Scientist: The target is a peptidase from Bifidobacterium.

Target sequence: MHTDVHETISDWMDKPIEELAGKRAIAITVGGTTIDGELEYRMEKTEDGLRVESLNFVNLPQYVVVCLNGGGNHLADTLFKSLNILA

Starting minibinder sequence: PLRRYRAFVVVPRRYAEELAEAIRREGRRRGLRVRVRPFEEDEDEVILEVIVDAPRRSSVANLIVRAYAEALAEKGVDIYFVIEPL

Predicted starting complex, target first:
């Protein structure tokens, strides 16, 4: 047991986005909105056959989608001024 | 009842105008009031700001995904977006 129980997951960008489900995230969007919530993962196929992956903040109005052909990990580098995913 | 939503959409720079037009067109097709403008950009990517008056968040997500499907899906690029209520 170490004192780092409340630290962020430093390697989350190397993980598939579905592995982030259930984690708490504290984020500031590029628009300045602060979000603190639990993530859930969804994958849907559209009627066009597109595979759409999303991380939703559970019971919050914010919604993050990763569209098709990507690894999913780009979402934090550009959509957020800051994004911390807690272990 | 309609609520105003804001989405930030990340797209490669070379496709930003094409996607913006597709989003506007999809808004017209659905009868939704849509405004799209560049919010931030660098040499590689553009963040589009999309403002939509819609009945729910999922309507905004579906609009953006449909615009992507029409304009960009066959080009092998991804987009990423976040939606927040205003």
């Amino acid at each position: 047991m170490h004192t780092d129980v409340h630290e962020t997951i430093s390697d989350w960008m190397d993980k598939p986005i579905e592995e982030l489900a259930g984690k708490r995230a504290i984020a500031i969007t590029v628009g300045g909105t602060t979000i603190d919530g639990e993530l859930e993962y969804r994958m849907e196929k559209t009627e066009d056959g597109l595979r759409v992956e999303s991380l939703n903040f559970v019971n919050l109005p914010q919604y993050v989608v990763v569209c098709l052909n990507g690894g999913g990990n780009h979402l934090a580098d550009t959509l957020f001024k800051s994004l911390n995913i807690l272990a | 009842p309609l609520r105003r939503y804001r989405a930030f959409v990340v797209v490669p720079r070379r496709y930003a105008e094409e996607l913006a037009e597709a989003i506007r067109r999809e808004g017209r097709r659905r009868g939704l009031r849509v405004r799209v403008r560049p919010f931030e950009e660098d040499e590689d990517e553009v963040i589009l700001e999309v403002i939509v008056d819609a009945p729910r968040r999922s309507s905004v997500a579906n609009l953006i995904v449909r615009a992507y499907a029409e304009a960009l899906a066959e080009k092998g690029v991804d987009i990423y977006f976040v939606i927040e209520p205003l």

All structures and binding outcomes here are computed predictions, and none is a measurement.

Scientist: How does the I79V/P85K mutant compare with the starting design?

Colleague: It ranks lower, so the start remains the template, our best design so far. The binder's Ile79 pairs its backbone with target Cys67, and its Pro85 rests on target Pro61. The mutant has no reliable placement on the target, and either substitution could be responsible.

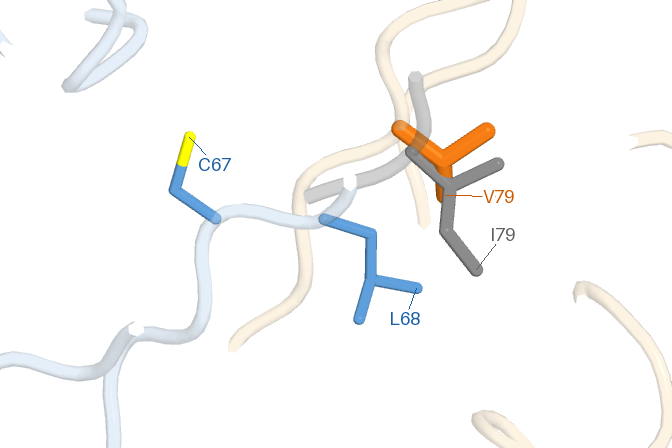
I79V near target Cys67 and Leu68, with the old side chain gray, the new one orange and target residues blue. Only one of the repeated predictions is pictured each time, with dashes for its possible hydrogen bonds; the text counts only contacts that most of the models share.

Scientist: What about Y68A/F81L?

Colleague: The model finds it less likely to bind. Tyr68, on the binder's second helix, lies against target Leu50, Cys67 and Leu68, while Phe81, on its fourth strand, pairs with and packs against target Val65. The mutant's position is uncertain, but alanine would plausibly leave that hydrophobic patch uncovered.

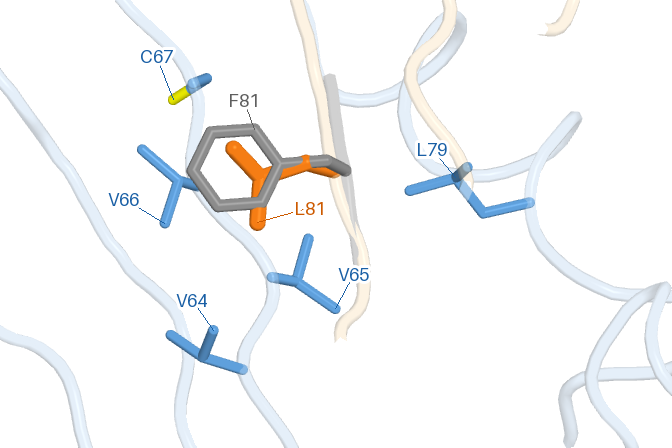
F81L with target Val64, Val65, Val66, Cys67 and Leu79.

Scientist: And E45T/G76H?

Colleague: That ranks far lower, with no dependable binding geometry. In the template, binder Glu45 hydrogen-bonds to target Thr78, and loop residue Gly76 only grazes target Asn69. Threonine may be too short for that bond, or histidine may strain the loop.

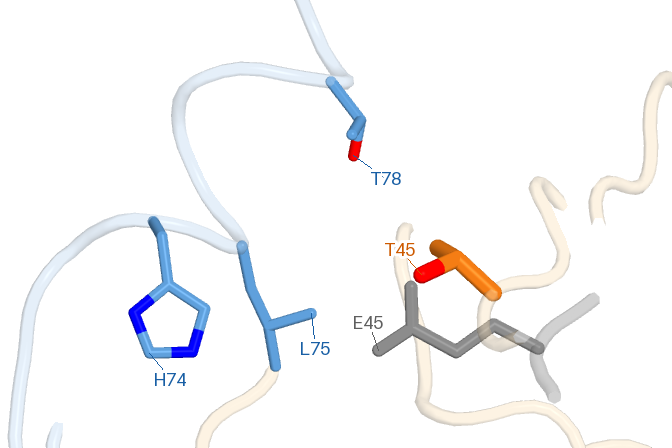
E45T with target His74, Leu75 and Thr78.

Scientist: How does Y68V/F81W fare?

Colleague: It is much less likely to bind, by the model, which cannot place it confidently. Valine may not reach the target leucines that binder Tyr68 covers, and tryptophan may crowd target Val65. The two effects can't be separated.

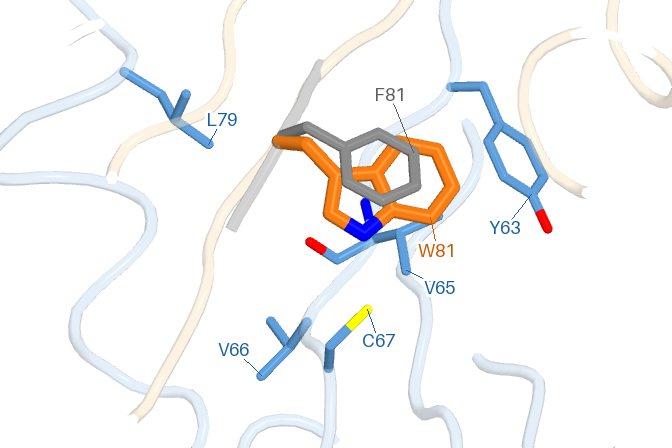
F81W laid onto the template's pose, with target Tyr63, Val65, Val66, Cys67 and Leu79.

Scientist: What does R66M/I83M do?

Colleague: It drops far down the ranking. The binder's helical Arg66 forms a salt bridge with target Asp48, and its Ile83 pairs with and leans on target Tyr63. Methionine offers neither arginine's charge nor isoleucine's strand-favoring branched shape. Either loss might explain why no clear complex emerges.

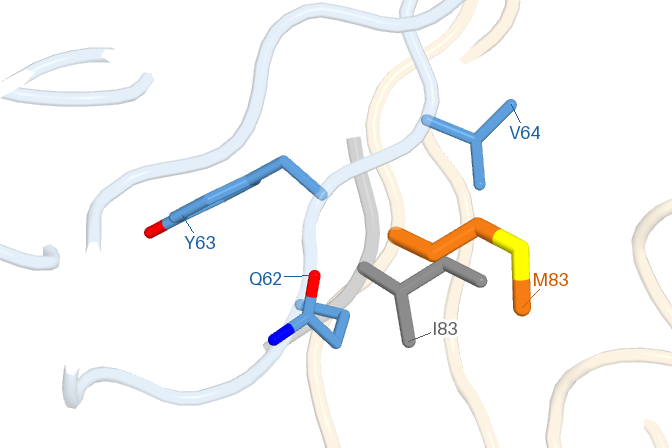
I83M with target Gln62, Tyr63 and Val64.

Scientist: And R66F/E84R?

Colleague: Again the mutant ranks far lower and has no trustworthy pose. Phenylalanine cannot form the salt bridge to target Asp48, and arginine reverses the charge of binder Glu84, a fourth-strand residue that hydrogen-bonds to target Thr33.

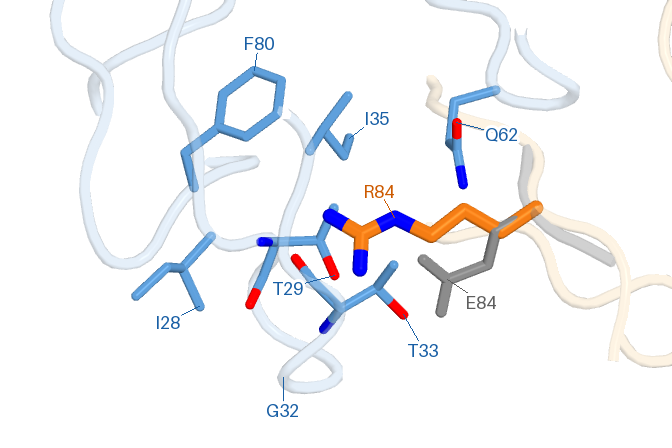
E84R laid onto the template's pose, with nearby target residues including Thr29, Thr33 and Gln62.

Scientist: What happens with E84T alone?

Colleague: Binding becomes much less likely, by the model, and the placement is uncertain. This isolates binder position 84. Threonine can hydrogen-bond but is short and neutral, so I infer that glutamate's reach or charge matters beside target Thr33.

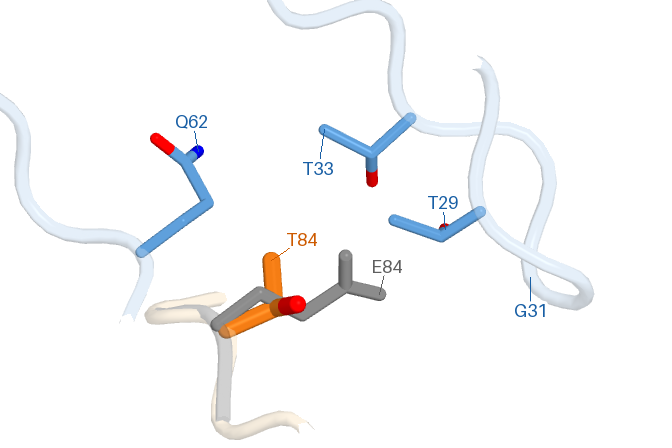
E84T laid onto the template's pose, with target Thr29, Gly31, Thr33 and Gln62.

Scientist: How about A61K/F81L?

Colleague: This mutant ranks higher and becomes the template. On the binder's second helix, Ala61 packs only against target Tyr63. Lys61 keeps that contact, adds target Val65 and forms a salt bridge with target Glu44. Lysine suits the site, with a hydrocarbon stem for the nonpolar residues and a charged tip for the acid.

Binder Leu81 retains phenylalanine's backbone pairing and packing with target Val65. The new contacts point toward lysine, though neither substitution appears alone. Since leucine is tolerated here, Y68A becomes the likelier cause of the Y68A/F81L result.

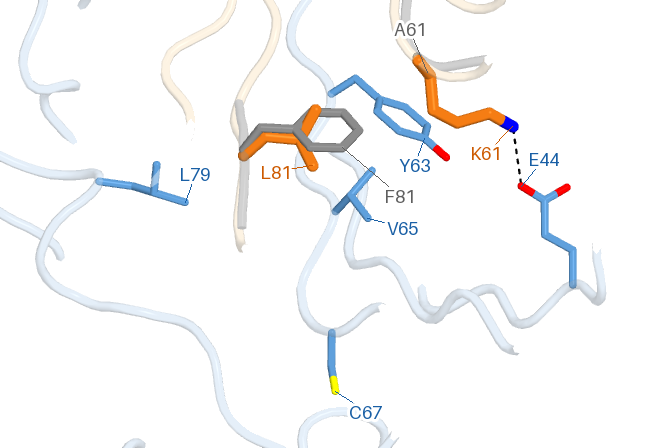
A61K/F81L with target Glu44, Tyr63, Val65, Cys67 and Leu79.

Scientist: What does A73Q change?

Colleague: The rank is about the same, so the template keeps alanine. Ala73, on the binder's second helix, just brushes target Leu50 and Asn69. Glutamine reaches far enough to pack against that leucine, but this extra contact apparently adds little.

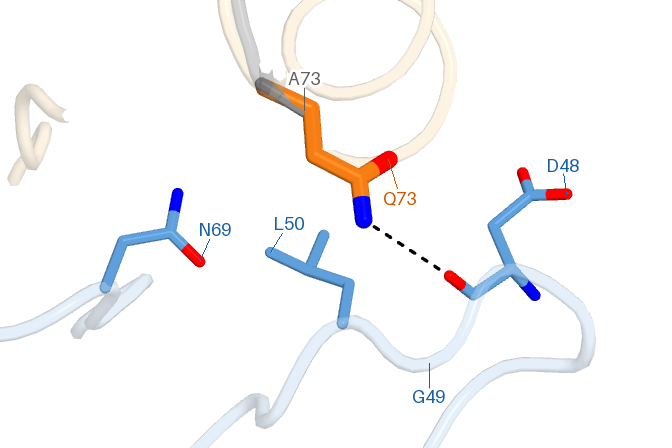
A73Q with target Asp48, Gly49, Leu50 and Asn69.

Scientist: And R66Q/E84T?

Colleague: It is far less likely to bind, by the model, and finds no convincing position. Neutral glutamine gives up the charge pairing with target Asp48. However, E84T is very damaging by itself in the starting design, so this says little about binder Arg66.

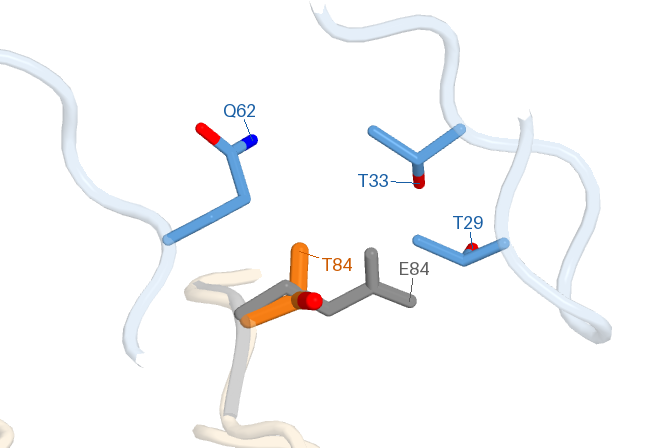
E84T laid onto the template's pose, with target Thr29, Thr33 and Gln62.

Scientist: Where does A73M/I83M land?

Colleague: Far lower in the ranking, with its contacts unresolved. Binder position 73 accepts the similarly sized glutamine, and both mutants carrying I83M fall sharply. I therefore suspect the loss of binder Ile83 against target Tyr63, although that substitution is never isolated.

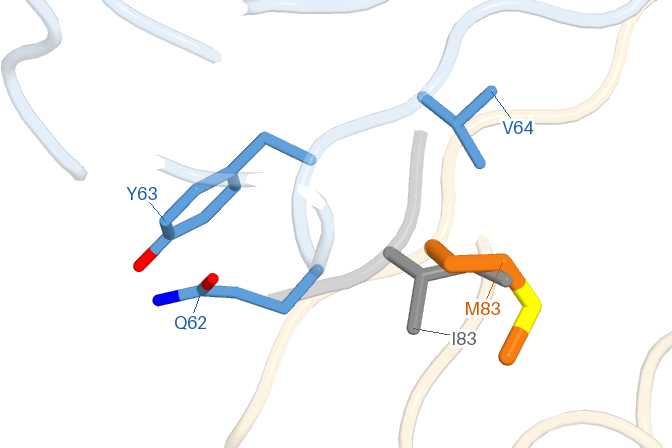
I83M with target Gln62, Tyr63 and Val64.

Scientist: What about V82L?

Colleague: The model rates it more likely to bind, and it is the new template. Val82, on the binder's fourth strand, touches target Val64, whereas Leu82 packs against target Thr29 and Leu79. The longer hydrophobic side chain probably fills the space between that target strand and helix better. Nearby binder residues also change partners, suggesting that the strand settles differently.

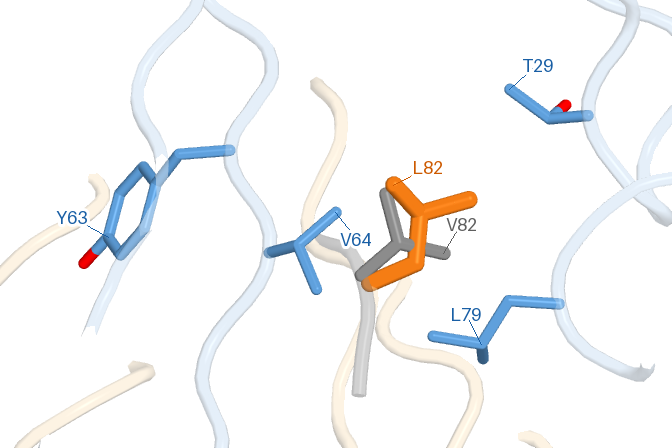
V82L with target Thr29, Tyr63, Val64 and Leu79.

Scientist: How does D78T/Y80A do?

Colleague: It ranks higher, and both substitutions enter the template. Beforehand, the binder's loop residue Asp78 hydrogen-bonds to the backbone of target Gly70, Gly71 and Gly72, and its Tyr80 rests on target Ala76. Afterward, binder Thr78 bonds to the backbone of target Asn69 and packs against target Gly71 and Leu75, a leucine that binder Ala80 also touches.

Elsewhere, binder Gly76 gains a backbone hydrogen bond to target Asn69, and binder Leu82 reaches target Phe80. Removing the bulky ring may let the surfaces close up, while threonine supplies both a hydroxyl and a nonpolar methyl. The credit belongs to the pair.

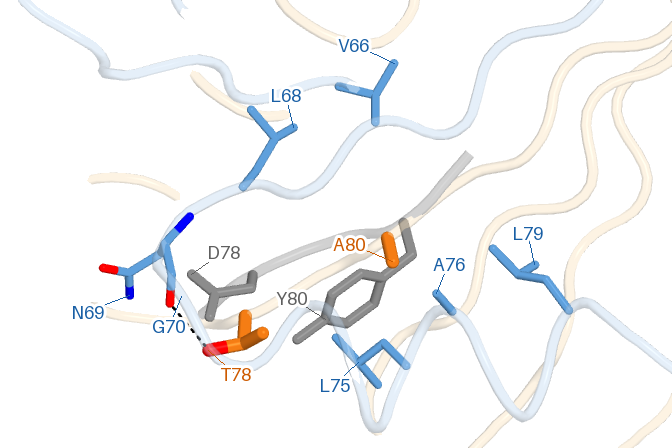
D78T/Y80A with nearby target residues including Asn69, Gly70, Leu75 and Ala76.

Scientist: And E84K?

Colleague: Its rank is far lower. In this template, binder Glu84 hydrogen-bonds to target Thr29 and lies against target Tyr63, while the lysine mutant cannot be placed reliably. Lysine is long enough but cannot accept a hydrogen bond at its tip. Together with the arginine and threonine mutants, this suggests the site prefers a far-reaching carboxylate.

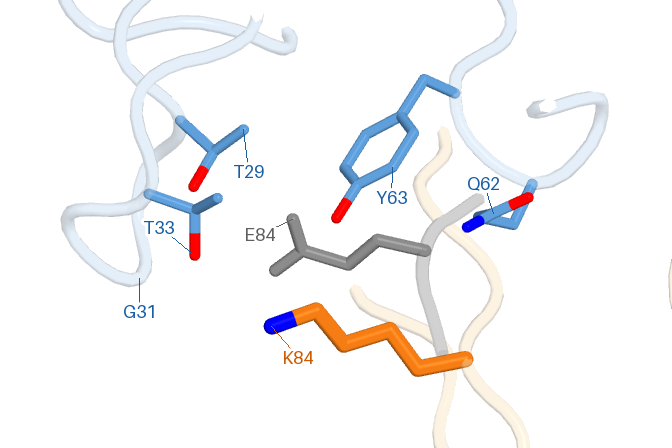
E84K with target Thr29, Gly31, Thr33, Gln62 and Tyr63.

Scientist: What is the effect of L82E?

Colleague: By the model, it is much less likely to bind, and no well-defined complex forms. Binder Leu82 nestles among target Thr29, Leu79 and Phe80. Glutamate would bury a charge in this largely nonpolar pocket, a likely penalty that valine and leucine both avoid.

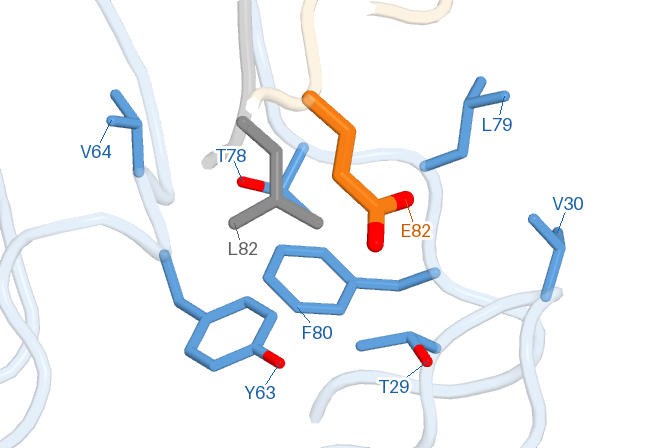
L82E with nearby target residues including Thr29, Val64, Leu79 and Phe80.

Scientist: How does T78D/L81Y compare?

Colleague: It ranks far lower, so the template stands. Binder Asp78 merely rests against target Asn69, losing threonine's hydrogen bond there and its packing with target Gly71 and Leu75. Binder Tyr81, like the template's leucine, pairs with and packs against target Val66.

Farther away, binder Arg57 loses its hydrogen bonds to target Asn56 and the target Tyr63 backbone, and binder Lys61 leaves target Val66. Binder Ile47 gains contact with target Thr78, apparently too little to compensate. Earlier templates tolerate aspartate at 78 and a phenyl ring at 81, so the cost may depend on the rearranged interface or on tyrosine's hydroxyl.

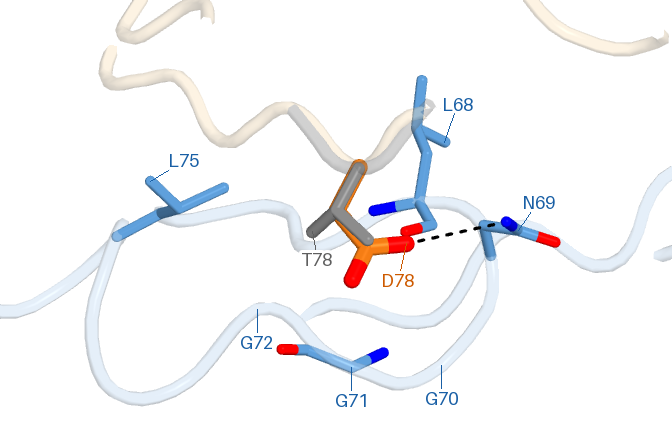
T78D with target Leu68, Asn69, Gly70, Gly71, Gly72 and Leu75.

Scientist: Which design is best overall?

Colleague: The one carrying A61K/D78T/Y80A/F81L/V82L. It ranks far higher than the start, and its predicted interface is confident.

Final sequence: PLRRYRAFVVVPRRYAEELAEAIRREGRRRGLRVRVRPFEEDEDEVILEVIVDAPRRSSVKNLIVRAYAEALAEKGVTIALLIEPL

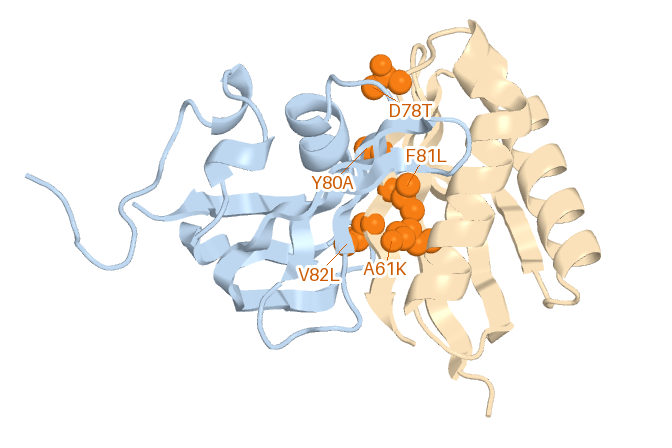
The final complex, with the target pale blue, the binder pale orange and side chains that differ from the start as orange spheres.

Scientist: So what does this target want from a binder?

Colleague: The predictions favor a strand that pairs with the target's own. Binder Ile79, Leu81 and Ile83 make backbone hydrogen bonds and hydrophobic contacts with target Leu68, Val66 and Val64, respectively, a register shifted by one residue from the start. The clearest side-chain preferences are leucine at binder position 82, against target Leu79 and Phe80, and glutamate at 84, beside target Thr29. Threonine at 78 together with a small residue at 80 suits the surface around target Leu75.

On the binder's second helix, the favored design pairs Lys61 and Arg66 with target Glu44 and Asp48, hydrogen-bonds through Arg57, and covers target Leu50, Val52 and Leu68 with Val65 and Tyr68. On its first strand, Phe8 lies against target Val30 and Gly31, and Val10 against target Leu79.

The predictions argue most directly against an acidic residue at binder position 82 and a basic or short one at 84. With less certainty, because those substitutions only come in pairs, they also disfavor shrinking Tyr68, removing the charge at 66, methionine at 83, and tryptophan or tyrosine at 81.